# Designing a minibinder against a DUF3783 protein

A phenylalanine sits on a helix of a DUF3783 domain-containing protein from Bacillota, an aromatic ring in a site that also includes strands, loops and charged side chains. This protein is our target, and we begin with an 88-residue minibinder.

Target sequence: MPQPVLLTYRVPAKHAAKLRVLAVRMGIRVRAVEKWEYIQPVGSFTGDCEGFESFYDGEGFSDQMLVMAHFPQSVFSRFLQELRAARLVFPLKCVLTESNRGWNSLELHEQLCEERDAIARGASAHDPEGGGIA

Starting binder: MSKEEELLILLKKVVKALEEDDAEKAYKYLRQVKKITDDPQFTFTKRAPDKEVIVMILIALMDELGIKSPEFKEVKEEVKKLRKELEQ

A model of the two together, with the target as the first chain:
């Protein structure tokens, strides 16, 4: 059974240290993804698919993001509980799947943002005059 | 209808869809469960993952809810049974 892997994006040093301690205790390998890698398939960081030689030189994103790969049920449940206990909040979290392992980090981030934004629109939705929203 | 009643209905729909091997339908209902709970713990992608992953997320969400009613306990046990079947 492959070791659980946690991909981390843009996590500040103050929180990264706590996150790494939690991960080590649960046998989770932490892999910080750098901006120049953002065009690689996310599965290439976890051993699930091949990467390629191109580097990303764009702006990337500023959101913190976590990707959980190869987490058994017990690790997944405990990790979420430990994050809560440590008061670490990462709204952009997802599970690596067969359907998304070929996406790059930019595509994955966009998908998570769209879901987050759709929830926010539902909470603040209104009936704008002629469809205008400020 | 109460929030608990709404959650119970949706959770049963997730389980039924999983029993029918319909991952897309199961995930659709699971996302509705998340919206009702207003829990920022996990952001869902729109594309459904494999059945095994959906069960994993469902168990974690049900554990977070902490609902003690007999009806919810029955659903949770059914989900754990599904997990065991998938682990074979």
């Amino acid at each position: 059974m492959p070791q659980p892997v946690l991909l981390t994006y843009r996590v500040p040093a103050k929180h990264a240290a706590k996150l790494r301690v939690l991960a080590v205790r649960m046998g989770i390998r932490v892999r910080a993804v750098e901006k120049w890698e953002y065009i690689q398939p996310v599965g290439s960081f976890t051993g699930d698919c091949e990467g390629f030689e191109s580097f990303y030189d764009g702006e990337g994103f500023s959101d913190q993001m976590l990707v959980m790969a190869h987490f058994p049920q017990s690790v997944f449940s405990r990790f979420l509980q430990e994050l809560r206990a440590a008061r670490l909040v990462f709204p952009l979290k997802c599970v690596l799947t067969e359907s998304n392992r070929g996406w790059n980090s930019l595509e994955l981030h966009e998908q998570l943002c769209e879901e987050r934004d759709a929830i926010a629109r539902g909470a603040s939705a209104h009936d704008p005059e002629g469809g205008g929203i400020a | 209808m109460s929030k608990e009643e709404e959650l119970l209905i949706l959770l049963k729909k997730v389980v039924k869809a999983l029993e029918e091997d319909d991952a897309e339908k199961a995930y659709k209902y699971l996302r509705q469960v998340k919206k009702i709970t207003d829990d920022p713990q996990f952001t869902f992608t729109k594309r459904a993952p494999d059945k095994e992953v959906i069960v994993m997320i469902l168990i974690a969400l049900m554990d977070e809810l902490g609902i003690k009613s007999p009806e919810f306990k029955e659903v949770k046990e059914e989900v754990k049974k599904l997990r065991k079947e998938l682990e074979q």

All structures and binding effects here are computed, and none has been measured. Each variant is made from the best design so far, called the reference, and is compared with it.

## The binder's central loop and its flanking helices

Binder K34 grazes target I119, binder Q41 makes a backbone hydrogen bond to target K93, and binder E64 forms a salt bridge with target R84. Is K34I+Q41D+E64L tolerated without loss of affinity?

Prediction: Yes, and affinity even improves, so this becomes the reference. I34 and D41 keep the old contacts, while L64 lies against target Q81 and R84. Binder Y27 also gains a hydrogen bond to target E115. Leucine may suit the hydrocarbon stems of long polar side chains, but no single replacement can take the credit.

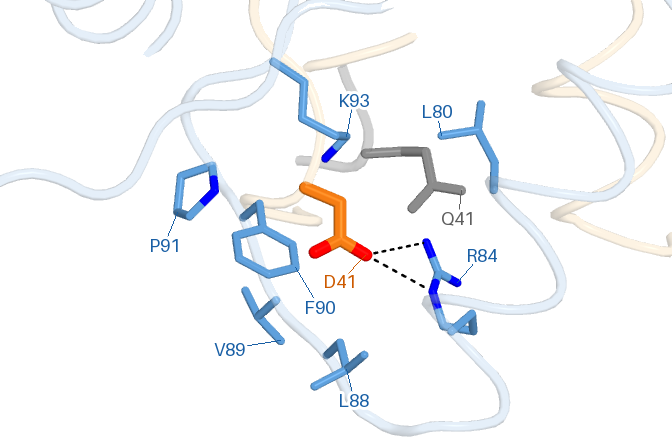
Q41D near target R84, P91 and K93, with the old side chain gray, the new one orange and target residues blue. These views use one predicted model apiece and draw its polar contacts as dashes; the description keeps to bonds found in a majority of the models.

Binder K46 forms a salt bridge with target E114. Should we consider K46T a downgrade?

Prediction: No, an upgrade, and we carry it forward. The pose shifts, T46 settles against target V95 and T97, and binder P40 reaches target V89 and K93. Close packing by a short side chain may be worth more here than a flexible salt bridge.

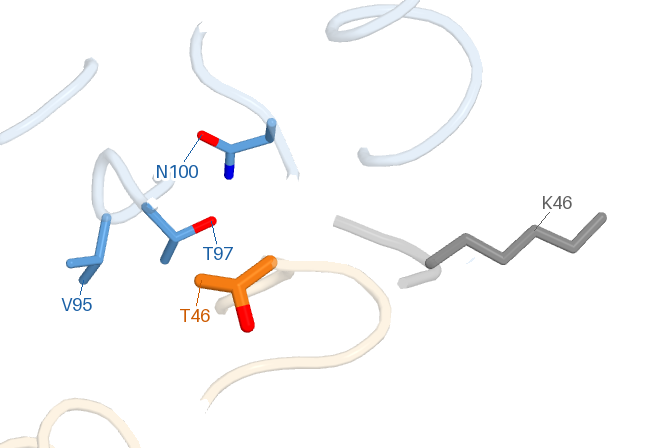
K46T with target V95, T97 and N100, the old binder laid onto the new pose.

Binder A60, on helix 3, rests against target F76 and S77. Following A60L, how does binding compare with the reference?

Prediction: It is far worse. Leucine additionally reaches target L80, but binder D63 loses its hydrogen bond to target S77. The extra bulk probably disturbs how the helices meet.

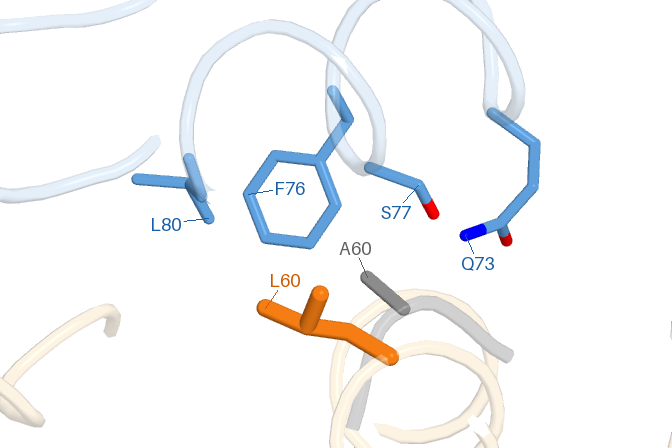
A60L with target Q73, F76, S77 and L80.

Binder F44 nestles among target M68, F76, L80 and K93. What's the verdict on F44E?

Prediction: Unfavourable, with much weaker binding. No reliable pose emerges, so we cannot read new contacts. Trading an aromatic ring for a charge in largely nonpolar surroundings is the likely cost.

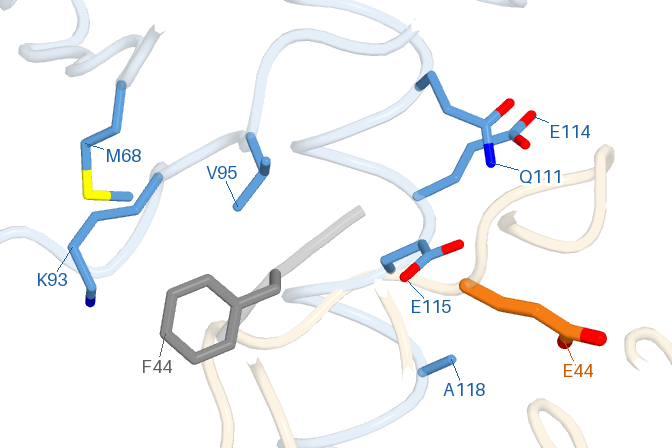
F44E laid onto the earlier pose, with target M68, K93, V95 and E115.

Binder T45 lies against target L112 and E115. Is T45K tolerated without loss of affinity?

Prediction: No, affinity falls sharply. Despite the nearby glutamate, lysine finds no lasting partner. The pose shifts, and binder D39 loses its salt bridge to target R84. A long, charged side chain seems to fit this spot poorly.

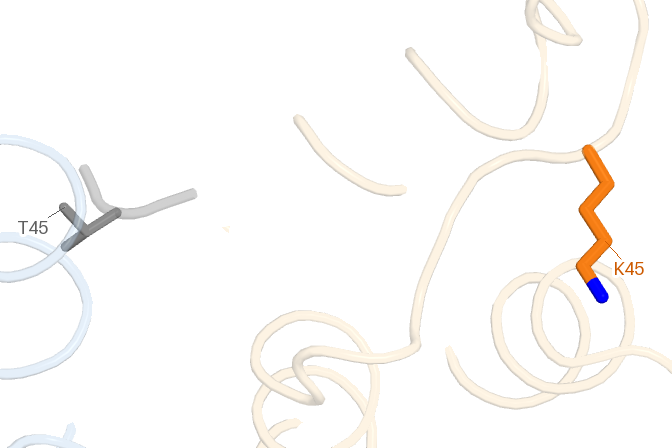
T45K, the old binder laid onto the new pose, with no target residue close enough to draw.

Binder D38 has no consistent contact with the target. Is D38N a downgrade?

Prediction: No, essentially a lateral move, and the reference stays. Asparagine finds no partner either, which may be why removing the charge matters little.

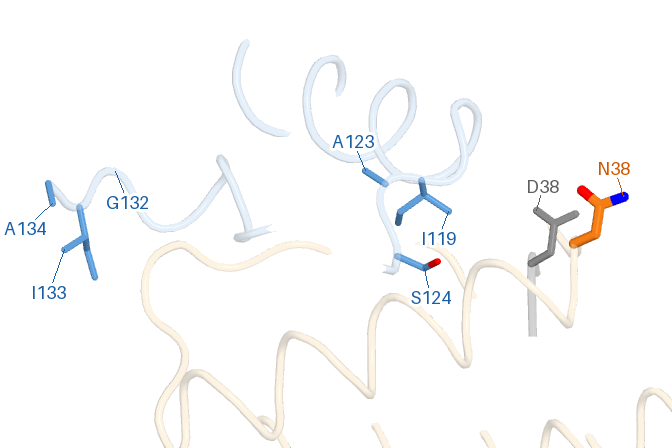
D38N with target I119, A123 and S124.

## Around target F76

Binder M56 touches target Q73, F76 and V95, and makes a backbone hydrogen bond to that glutamine. How does M56W compare with the reference?

Prediction: It binds far worse. Tryptophan keeps the contacts with target Q73 and F76 but loses V95. A rigid double ring probably cannot follow the surface as flexible methionine does.

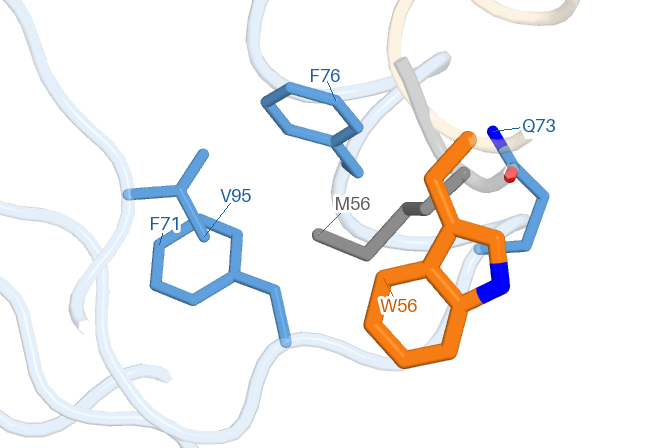
M56W with target F71, Q73, F76 and V95.

Binder D38 lacks a steady partner, binder T43 touches target P91, and binder T45 touches target L112 and E115. What's the verdict on D38G+T43V+T45V?

Prediction: Neutral. Binding is about unchanged, and we keep the reference. G38 remains unengaged, V43 meets target M68, F76 and L80, and V45 only brushes target E115. A gain at 43 might offset a loss at 45, though this variant cannot separate them.

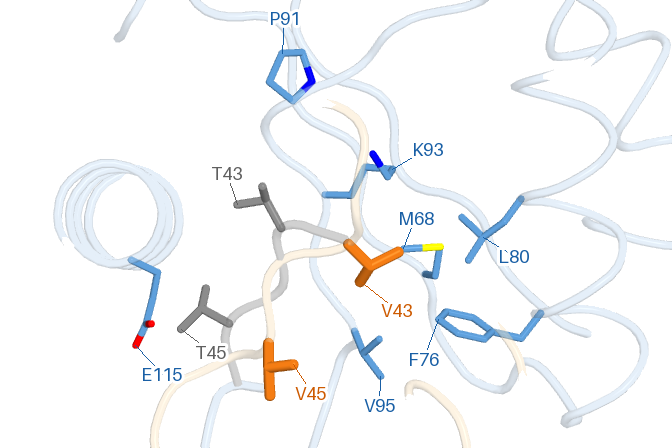
T43V+T45V with target M68, F76, L80, P91 and E115.

Return to binder A60, against target F76 and S77. Should A60M count as a downgrade?

Prediction: Yes, a large one. Methionine touches target F76 and L80 but leaves S77, and binder P40 loses its backbone hydrogen bond to target K93. Branched and flexible replacements both fare badly, which points to size as the problem.

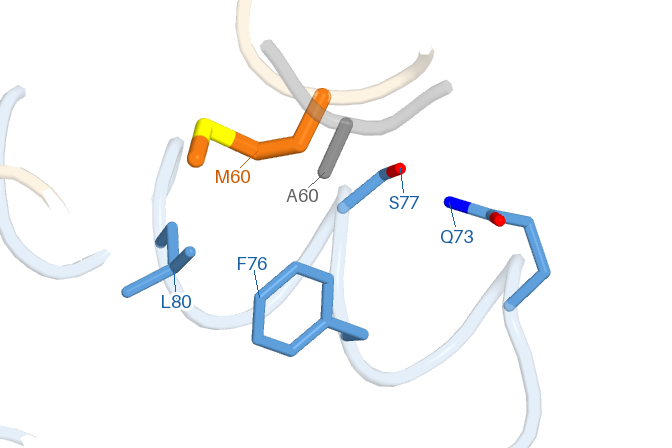
A60M with target Q73, F76, S77 and L80.

## Along target K93 and the E115 helix

In the reference, binder T45 still rests on target L112 and E115. Is T45P tolerated?

Prediction: Yes, and affinity improves, giving a new reference. Proline keeps both contacts and adds target R116. In the shifted pose, binder K35, T43 and R47 gain hydrogen bonds to target A120, K93 and Q111, respectively, although some other contacts lapse. Proline restricts the backbone and may favor a loop shape that fits.

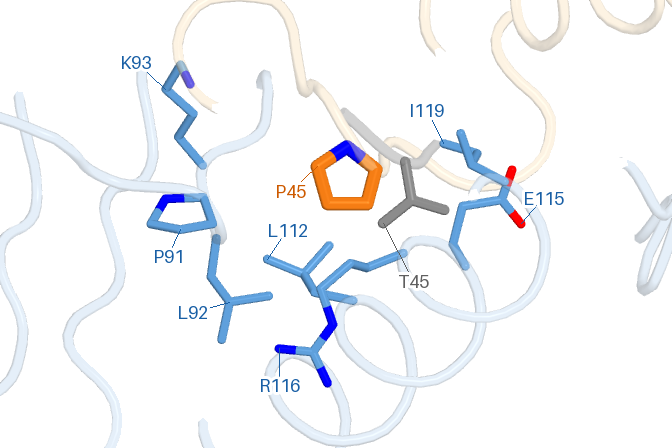
T45P with target L112, E115 and R116, the old binder laid onto the new pose.

Binder R47 now lies along target Q111 and hydrogen bonds to it. Following R47N, how does the binder compare?

Prediction: It binds worse than the reference. Asparagine only skims target Q111 and E115, and the loop's hydrogen bonds rearrange. It may be too short to stand in for arginine.

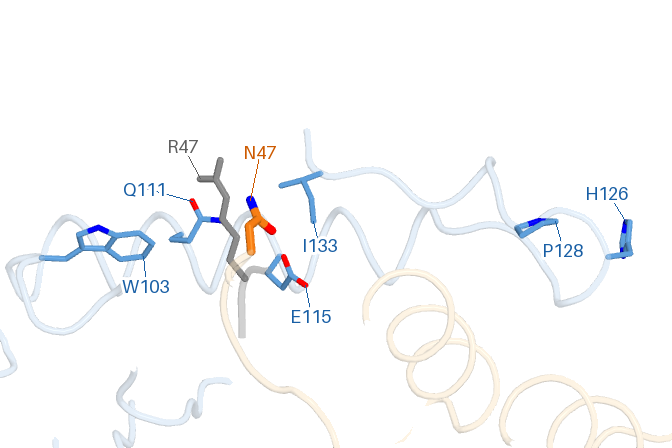
R47N with target W103, Q111 and E115.

Binder E19 has no steady contact, binder P45 touches target L112, E115 and R116, and binder R47 bonds to target Q111. What's the verdict on E19D+P45T+R47K?

Prediction: Neutral, so the reference stands. D19 stays unengaged, T45 keeps proline's partners, and K47 grazes target S99. Binder D41 and T43 gain hydrogen bonds to target K93 and P91, perhaps in compensation. In this combination, neither proline nor arginine appears indispensable.

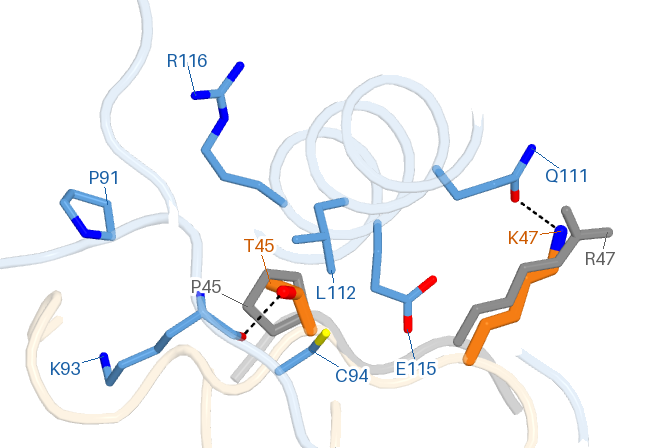
P45T+R47K with target Q111, L112, E115 and R116.

Binder D41 now sits against target R84 in a salt bridge. Is D41G a downgrade?

Prediction: Yes, binding weakens. Glycine makes only faint contact with target K93, the pose shifts, and binder P40 loses its backbone hydrogen bond to that lysine. Both the missing charge and a looser loop could contribute.

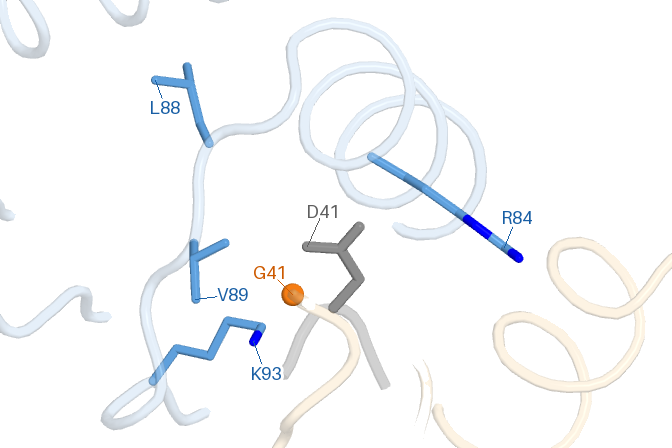
D41G with target R84, L88, V89 and K93.

Binder K28, on helix 2, just reaches target S124. Is K28E tolerated without loss of affinity?

Prediction: Yes, with affinity about unchanged, and the reference stays. Glutamate just reaches target A123. The position is probably too peripheral for a charge reversal to matter.

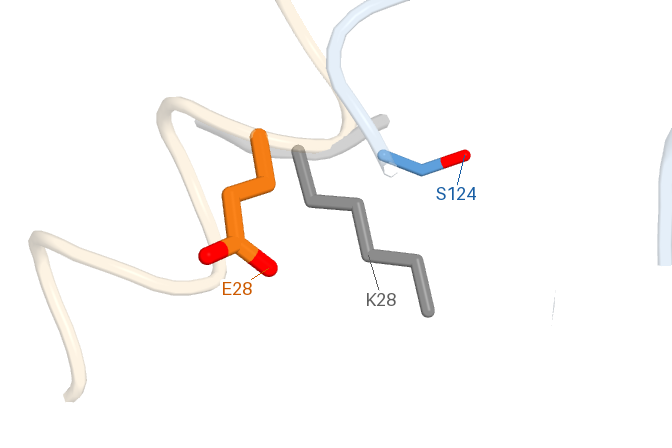
K28E with target S124.

## From target Q73 across the nonpolar patch

Binder I59, on helix 3, leans on target Q73. How does I59V compare with the reference?

Prediction: It binds worse. Valine still touches target Q73, while binder K35 and R47 lose their hydrogen bonds to target A120 and Q111. The local contacts do not explain the decline.

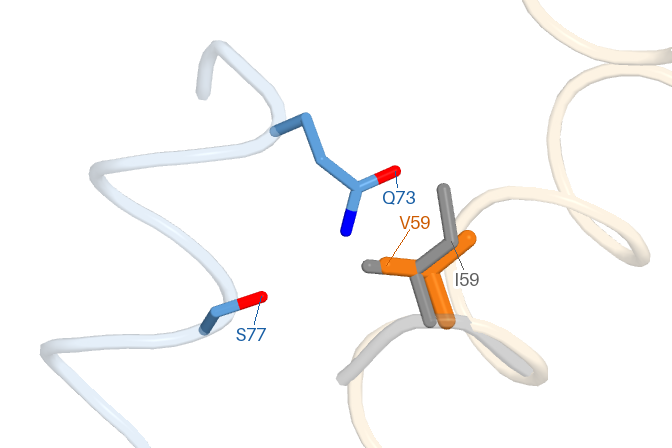
I59V with target Q73 and S77.

Start again from binder I59 against target Q73. What's the verdict on I59H?

Prediction: Unfavourable, with much weaker binding and no dependable pose. Taken with valine, this suggests that both isoleucine's size and its aliphatic character matter.

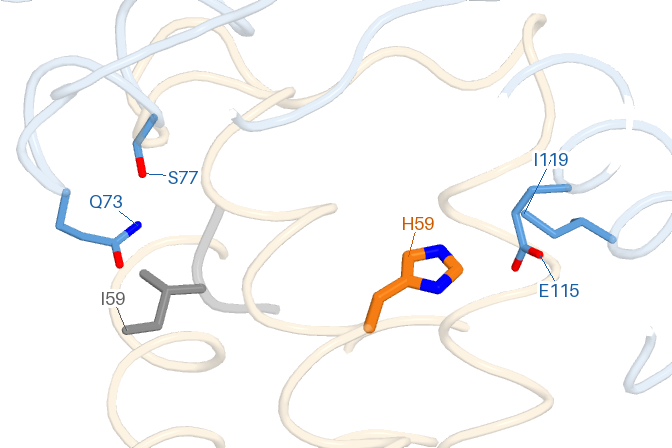
I59H laid onto the earlier pose, with target Q73, S77, E115 and I119.

Binder F44 still sits among target M68, F76, L80 and K93. Should we consider F44Y a downgrade?

Prediction: No, an upgrade, and it becomes the reference. Tyrosine lies against a different surface, target L112, E115, R116 and I119, and pairs backbone to backbone with target K93. Binder T43 takes over the contact with target M68. A ring with a polar tip plausibly suits this mix of nonpolar and charged neighbours.

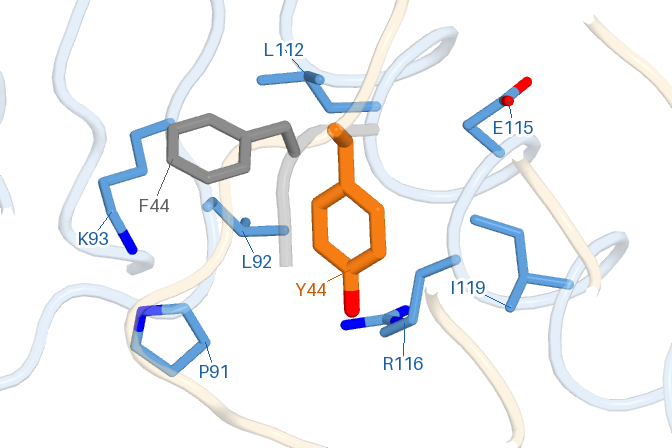
F44Y with target K93, L112, E115, R116 and I119.

## The whole interface

The best design carries K34I+Q41D+F44Y+T45P+K46T+E64L. It is predicted to bind far better than the start, with a confidently modelled interface.

Final binder: MSKEEELLILLKKVVKALEEDDAEKAYKYLRQVIKITDDPDFTYPTRAPDKEVIVMILIALMDLLGIKSPEFKEVKEEVKKLRKELEQ

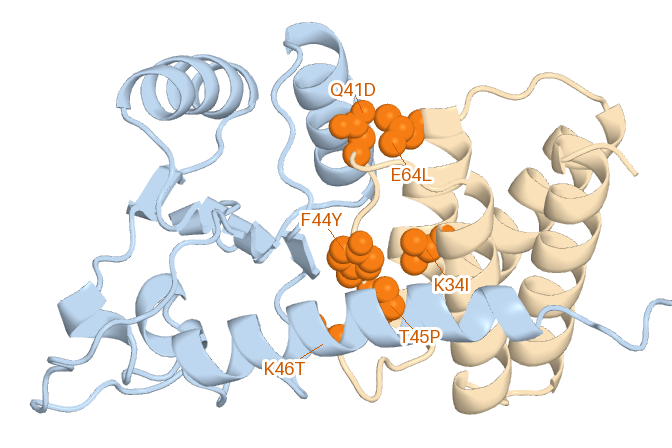
The final complex, with the target pale blue, the binder pale orange and side chains that differ from the start as orange spheres.

So what does this target want? The predictions favor a binder loop that makes backbone hydrogen bonds to target K93. Within it, they favor an aromatic residue at 44, with tyrosine ahead of phenylalanine, a compact one such as proline at 45, and threonine at 46, which ends up against target C94 and W103 and hydrogen bonded to target N100. Charge pairs flank this core: binder D39 and D41 meet target R84, and binder R31 meets target E115.

On binder helix 3, the predictions favor flexible M56 and small A60 against target F76, and I59 against target Q73. Binder L64 covers target L80, Q81 and R84, though its effect is never isolated. Binder positions 28 and 38 appear permissive. The changes to avoid, by these predictions, are added bulk at 56 or 60, glutamate at 44, lysine at 45, glycine at 41, asparagine at 47, and valine or histidine at 59.